# Side-chain variants of a helical minibinder against ferredoxin

This site on ferredoxin poses a mixed chemical problem. Nonpolar side chains lie among serines, glycines and other small or polar residues, so a binder must cover hydrophobic surface while accommodating hydroxyls and backbone groups. All structures and binding outcomes here are predicted, and none is measured.

Target sequence: MEDKEILIGKYKVKVLRDGCIGAGSCIAVSPAVFKLDENNKAVFVDGAADEAENILMAAQSCPTKAIVVTDTETGKQVWPD

Starting binder, 91 residues: SMRRKMRLATVEDLIIFKDVAIGQGDPGLKKVIDTIDASIIKLKDAGVSNNEIRRIRSDFRELFGMERKRNPRIADHIQAVIQLLDLLLRA

Predicted starting complex, target first:
Amino acid sequence: MEDKEILIGKYKVKVLRDGCIGAGSCIAVSPAVFKLDENNKAVFVDGAADEAENILMAAQSCPTKAIVVTDTETGKQVWPD
Amino acid sequence: SMRRKMRLATVEDLIIFKDVAIGQGDPGLKKVIDTIDASIIKLKDAGVSNNEIRRIRSDFRELFGMERKRNPRIADHIQAVIQLLDLLLRA
Repeated sequence: MEDKEILIGKYKVKVLRDGCIGAGSCIAVSPAVFKLDENNKAVFVDGAADEAENILMAAQSCPTKAIVVTDTETGKQVWPD
Repeated sequence: SMRRKMRLATVEDLIIFKDVAIGQGDPGLKKVIDTIDASIIKLKDAGVSNNEIRRIRSDFRELFGMERKRNPRIADHIQAVIQLLDLLLRA
């Protein structure tokens, strides 16, 4: 299964499935964007939307850095840094 | 405020983590579960100090050291708590 990628505001958000261990911290920070699928991997909820700052904090909480955040205006990866 | 948001997110993560820890049915996780319960109580208090947050972080760092070899999945959840506490201290 391919890694999923979604646009939320100015951020492009990608979950690297192989790196995700199902810790759940991203869901705790941003339940409006993240959920666990049946394989205990972080995926996006339908209609995913949250403040840019919350999305970044959710990515930063991931213990394996499996959530990649890119600023679409600059093309620069802002997390992991 | 970002501090309030991160404090409450940490509580939510701890609730999820508690369910995972209980679900393993391992009596060796009693100290982990007790630490989660105590931490939830302290973090629900909007007046919780940075010193208390640092003490909670120290408790979870110790638990990480104890669990990292015998229960890597639990250790990963502990690491997520530590990262949330670090983010909270910076908020």

In helix 1 of the binder, Met2, Lys5, Met6, Ala9 and Asp13 together cover target Ser25, Val29, Glu53, Asn54 and Met57. In helix 4, Asp76, His77, Gln79, Ala80, Leu84 and Leu87 meet target Ile21, Ala23, Met57, Gln60, Ser61 and Pro63. Each step modifies the incumbent, the best design so far, and is judged against it.

## D76F

Taken alone, the D76F variant is predicted to bind less tightly than the incumbent. Binder Asp76 rests against target Ile21. Although phenylalanine seems a natural partner for isoleucine, the variant cannot be placed reliably on the target, and the edit is dropped.

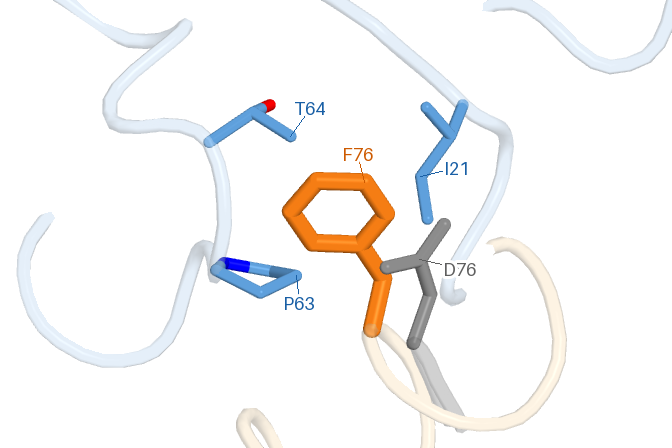
D76F, with the old side chain in gray, the new one in orange, and target Ile21, Pro63 and Thr64 in blue. Dashes in these pictures mark polar contacts in a single prediction; the text goes by what most predictions agree on, which may be fewer bonds.

## D76F+L87K

D76F+L87K is expected to impair binding severely and is discarded. Binder Leu87 lies across target Met57, Gln60 and Ser61. No dependable complex emerges, but the deficit exceeds that of D76F alone, suggesting that this patch tolerates a charge poorly.

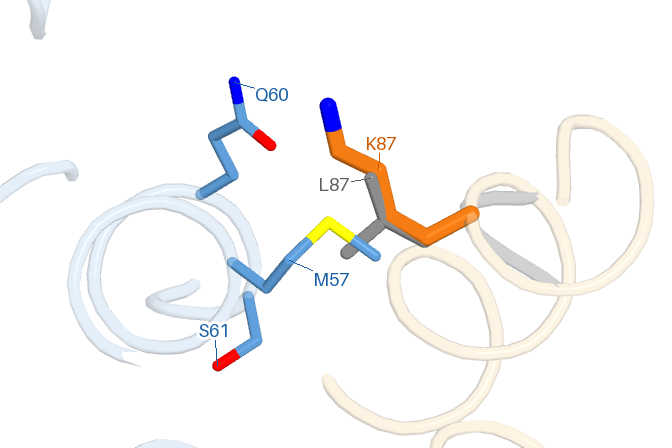
L87K, overlaid on the earlier design's pose, with target Met57, Gln60 and Ser61.

## H77E+L87Y

With H77E+L87Y, predicted binding goes down, and the incumbent stands. The edits put a carboxylate where binder His77 meets target Ala23, and a bulky phenol where binder Leu87 meets target Met57. The binding mode becomes uncertain, and neither edit can be singled out.

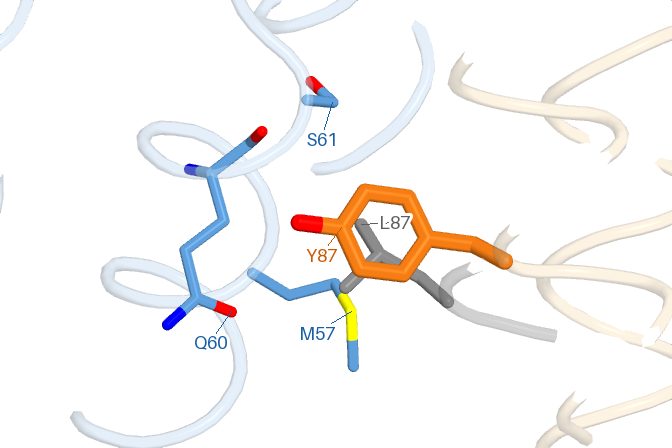
L87Y beside target Met57, Gln60 and Ser61.

## M6I

Computationally, the M6I variant binds less favorably than the incumbent and is set aside. Binder Met6 bridges target Val29 and Met57. The shorter, β-branched isoleucine may be unable to span them, though no reliable pose confirms this.

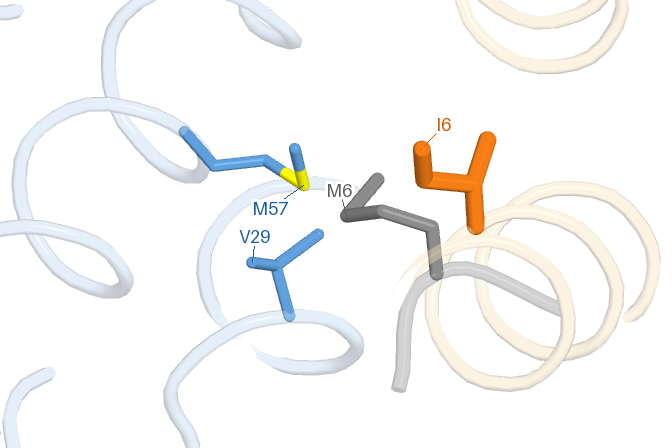
M6I with target Val29 and Met57.

## A80I

Compared with the incumbent, A80I produces much looser predicted binding. Binder Ala80 sets its methyl group against target Pro63. The variant has no well-defined placement, plausibly because a larger side chain holds helix 4 away from the target. Alanine stays.

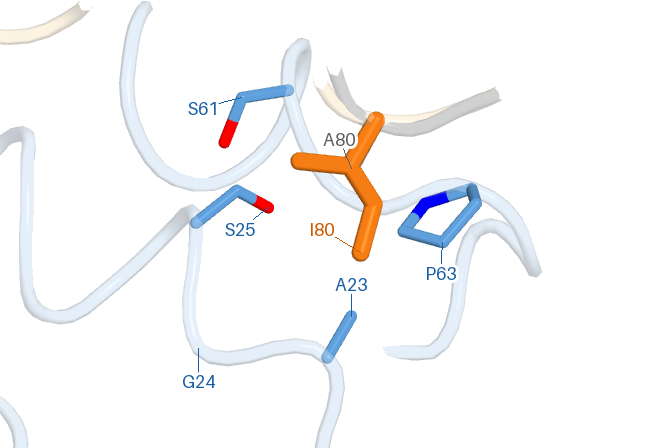
A80I, overlaid on the earlier pose, among target Ala23, Gly24, Ser25, Ser61 and Pro63.

## A9L

Modelled engagement of the target wanes with A9L, which is not kept. Binder Ala9 touches target Val29. Leucine offers more nonpolar surface, but the complex becomes uncertain, perhaps for lack of room.

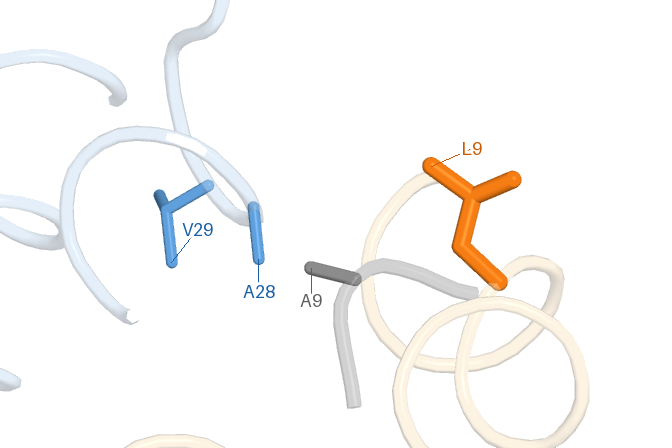
A9L, superimposed on the earlier pose, beside target Ala28 and Val29.

## M2Y+A9E

The M2Y+A9E variant is predicted to bind less tightly than the incumbent and is dropped. Binder Met2 lies along target Glu53 and Met57, while binder Ala9 faces target Val29. Either the rigid ring or the new charge could be responsible, and there is no trustworthy pose to inspect.

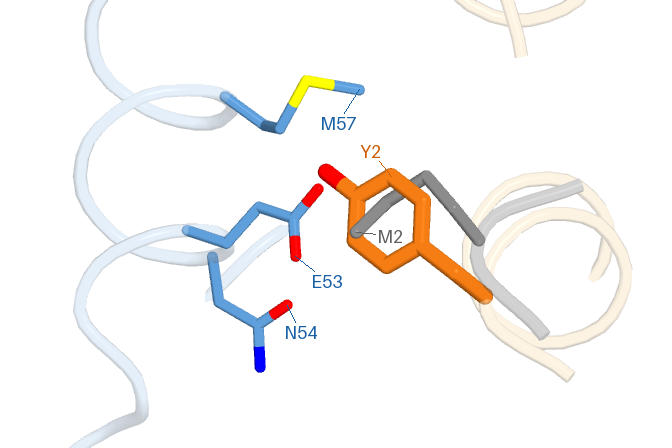
M2Y, overlaid on the earlier pose, with target Glu53, Asn54 and Met57.

## A80L

A80L is expected to impair binding greatly, so binder Ala80 remains against target Pro63. Leucine branches farther from the backbone than isoleucine, yet it also leaves the complex unresolved. Size is therefore a likelier obstacle than branching.

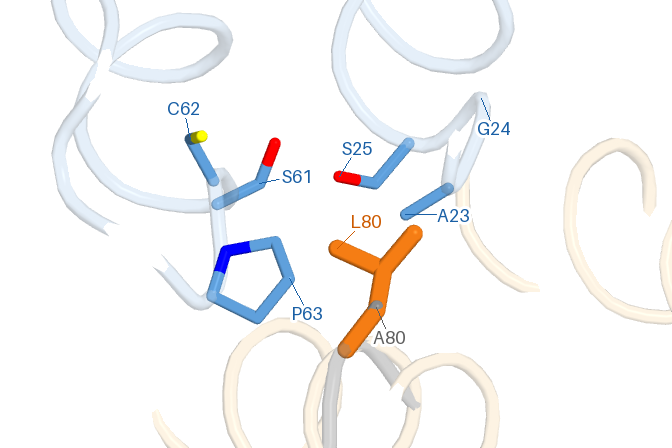
A80L, superimposed on the earlier pose, among target Ala23 to Ser25 and Ser61 to Pro63.

## D76T+Q79H

For D76T+Q79H, computed binding goes down, and the starting design remains the incumbent. Binder Asp76 and Gln79 contact target Ile21 and Pro63, respectively. The variant removes a charge and trades a flexible amide for a ring, but its uncertain placement leaves the cause open.

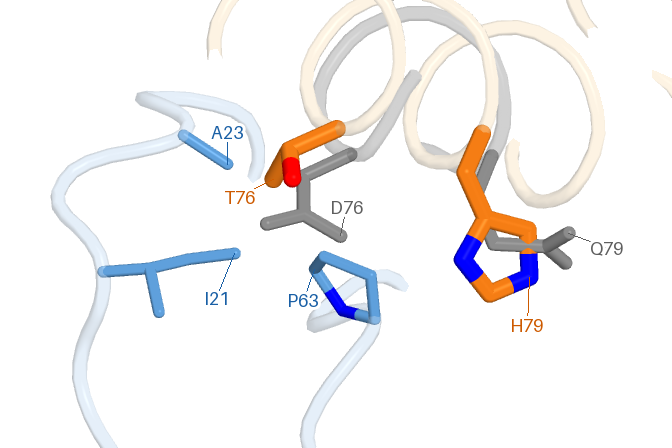
D76T+Q79H near target Ile21, Ala23 and Pro63.

## I16H

Computationally, the I16H variant binds far more favorably than the incumbent and replaces it. Binder Ile16, in helix 1, has no persistent target contact, whereas His16 grazes target Gly22 and Ala23. Binder Asp13 also gains a hydrogen bond to the backbone of target Ser25. A polar ring may suit this glycine-rich loop better than a hydrocarbon, although its light contact alone hardly explains so large a gain.

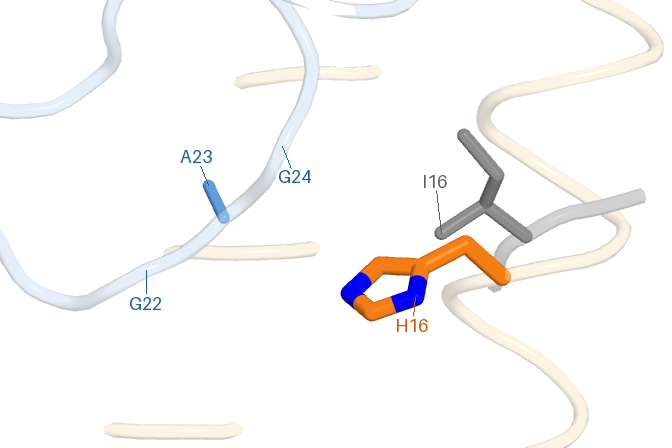
I16H beside target Gly22, Ala23 and Gly24.

## L87Q

Against the new incumbent, L87Q produces much looser predicted binding and is rejected. Binder Gln87 still touches target Met57 and hydrogen-bonds to its backbone, but gives up leucine's contacts with target Gln60 and Ser61. Binder Gln83 also loses its hydrogen bonds to the backbone of target Gln60 and Cys62. These losses apparently outweigh gains elsewhere, where binder His16 bonds to the target Gly22 backbone and binder Asp76 reaches target Pro63.

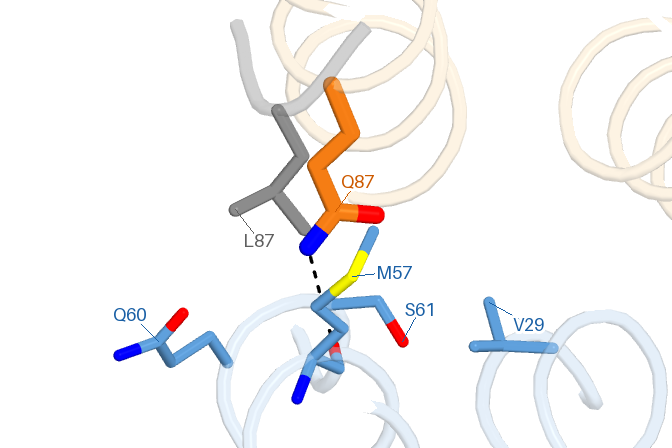
L87Q with target Val29, Met57, Gln60 and Ser61.

## R73F

Predicted engagement intensifies greatly with R73F, which joins I16H in the incumbent. Binder Arg73, in helix 4, only brushes target Asn40, while Phe73 settles against target Ile21. The benefit plausibly comes from shielding that nonpolar side chain from water with an aromatic ring.

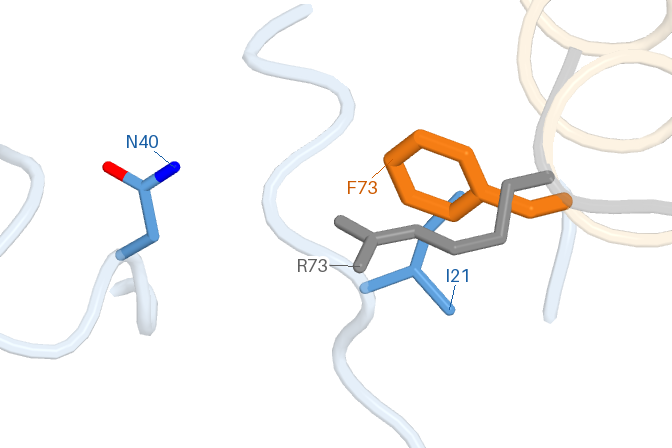
R73F with target Ile21 and Asn40.

## H77Y

Taken alone, H77Y is predicted to make binding less tight than in the incumbent, and it is not retained. Binder His77 touches target Ala23. Tyr77 extends that contact to target Ile21 and Gly22 and hydrogen-bonds to their backbone, but binder Phe73 loses its hold on Ile21. The rings may compete for one surface, with the phenylalanine contact worth more.

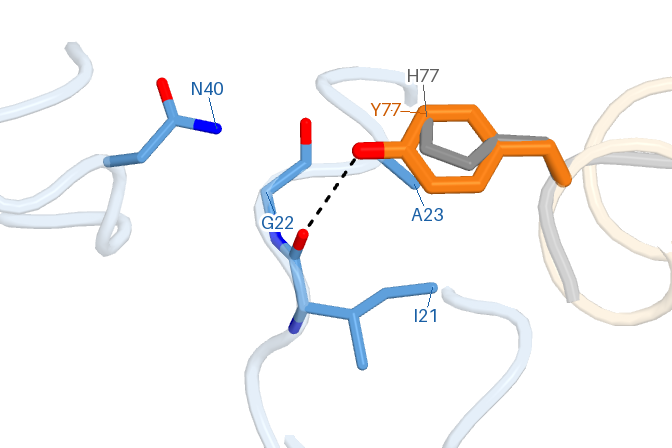
H77Y near target Ile21, Gly22, Ala23 and Asn40.

## A9I+D76S

A9I+D76S is expected to impair binding severely and is discarded. In the incumbent, binder Ala9 meets target Ala28 and Val29, and binder Asp76 meets target Ile21 and Pro63. The variant yields no credible arrangement. Crowding at position 9 would agree with A9L, but the edits cannot be separated.

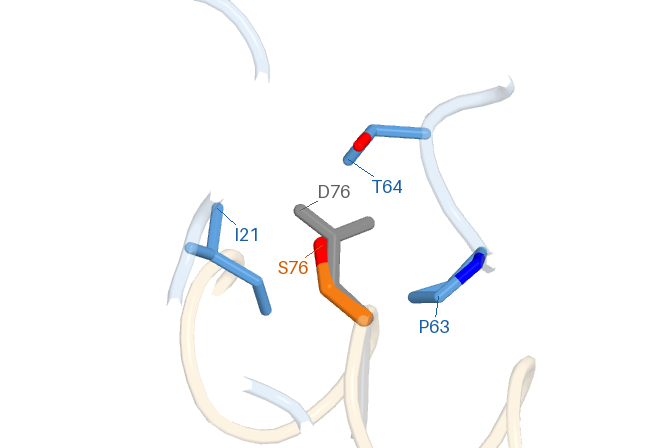
D76S, overlaid on the earlier pose, with target Ile21, Pro63 and Thr64.

## K5H+D13T

With K5H+D13T, predicted binding goes up, and both edits enter the incumbent. Binder Lys5 has no stable target contact at this stage, whereas His5 hydrogen-bonds to the backbone of target Val29. Binder Thr13 stays against target Ser25 but lacks aspartate's bond to its backbone. Binder His16 and His77 gain packing against target Ala23 and Ile21, respectively. Closer seating of the helices could explain the gain, which belongs to the pair.

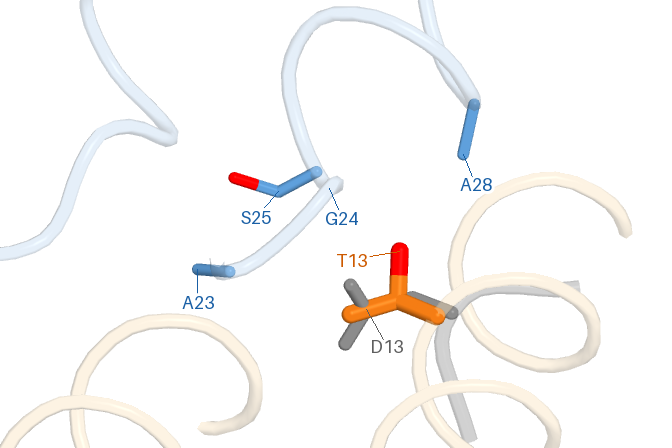
D13T among target Ala23, Gly24, Ser25 and Ala28.

## E12K

Computationally, the E12K variant binds comparably to the incumbent, which is retained. In helix 1 of the binder, Glu12 and Lys12 alike only skim target Ala28. The position is probably too peripheral for charge reversal to matter.

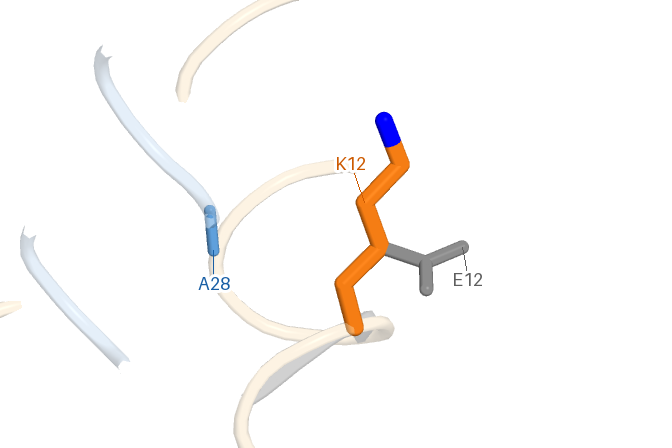
E12K beside target Ala28.

## D76K+A91L

Relative to the incumbent, D76K+A91L produces much looser modelled binding and is dropped. Binder Lys76 touches target Ile21 as aspartate does, and the terminal Leu91 reaches target Met57, where alanine makes no lasting contact. Binder Phe73, however, leaves Ile21. As with H77Y, that loss may outweigh added contacts, though neither edit is tested alone.

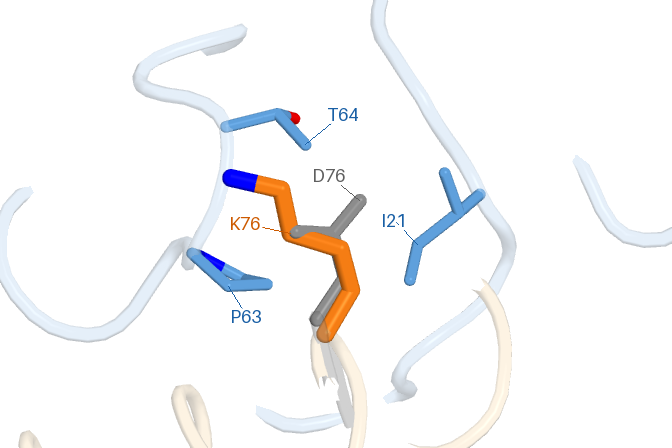
D76K with target Ile21, Pro63 and Thr64.

## K5H+D13T+I16H+R73F

The best design overall carries K5H+D13T+I16H+R73F. It is predicted to bind far better than the start, and its interface is modelled with confidence.

Final sequence: SMRRHMRLATVETLIHFKDVAIGQGDPGLKKVIDTIDASIIKLKDAGVSNNEIRRIRSDFRELFGMERKRNPFIADHIQAVIQLLDLLLRA

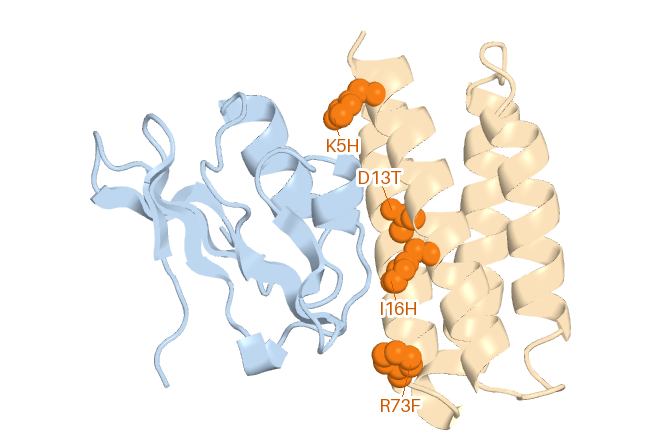
The whole final complex, with the target in pale blue, the binder in pale orange, and side chains that differ from the start as orange spheres.

The predictions favor nonpolar cover for the target's hydrophobic side chains: binder Phe73 on target Ile21, binder Met2, Met6 and Leu87 around target Met57, and the small binder residues Ala9 and Ala80 against target Val29 and Pro63. Binder Leu84 adds packing over target Ser25 and Ser61.

Where target backbone is accessible, they favor polar partners: binder His5 for target Val29, His16 for target Gly22, and Gln83 for target Gln60, Ser61 and Cys62. Binder Thr13, tested only alongside His5, sits against target Ser25. Binder Asp76 and His77 are best retained, since every variant altering them fares worse, although most also carry another edit.

The changes to avoid in the binder are added bulk at positions 9 and especially 80, isoleucine at 6, polar or charged replacements for Leu87, and new contacts that cost Phe73 its place on target Ile21.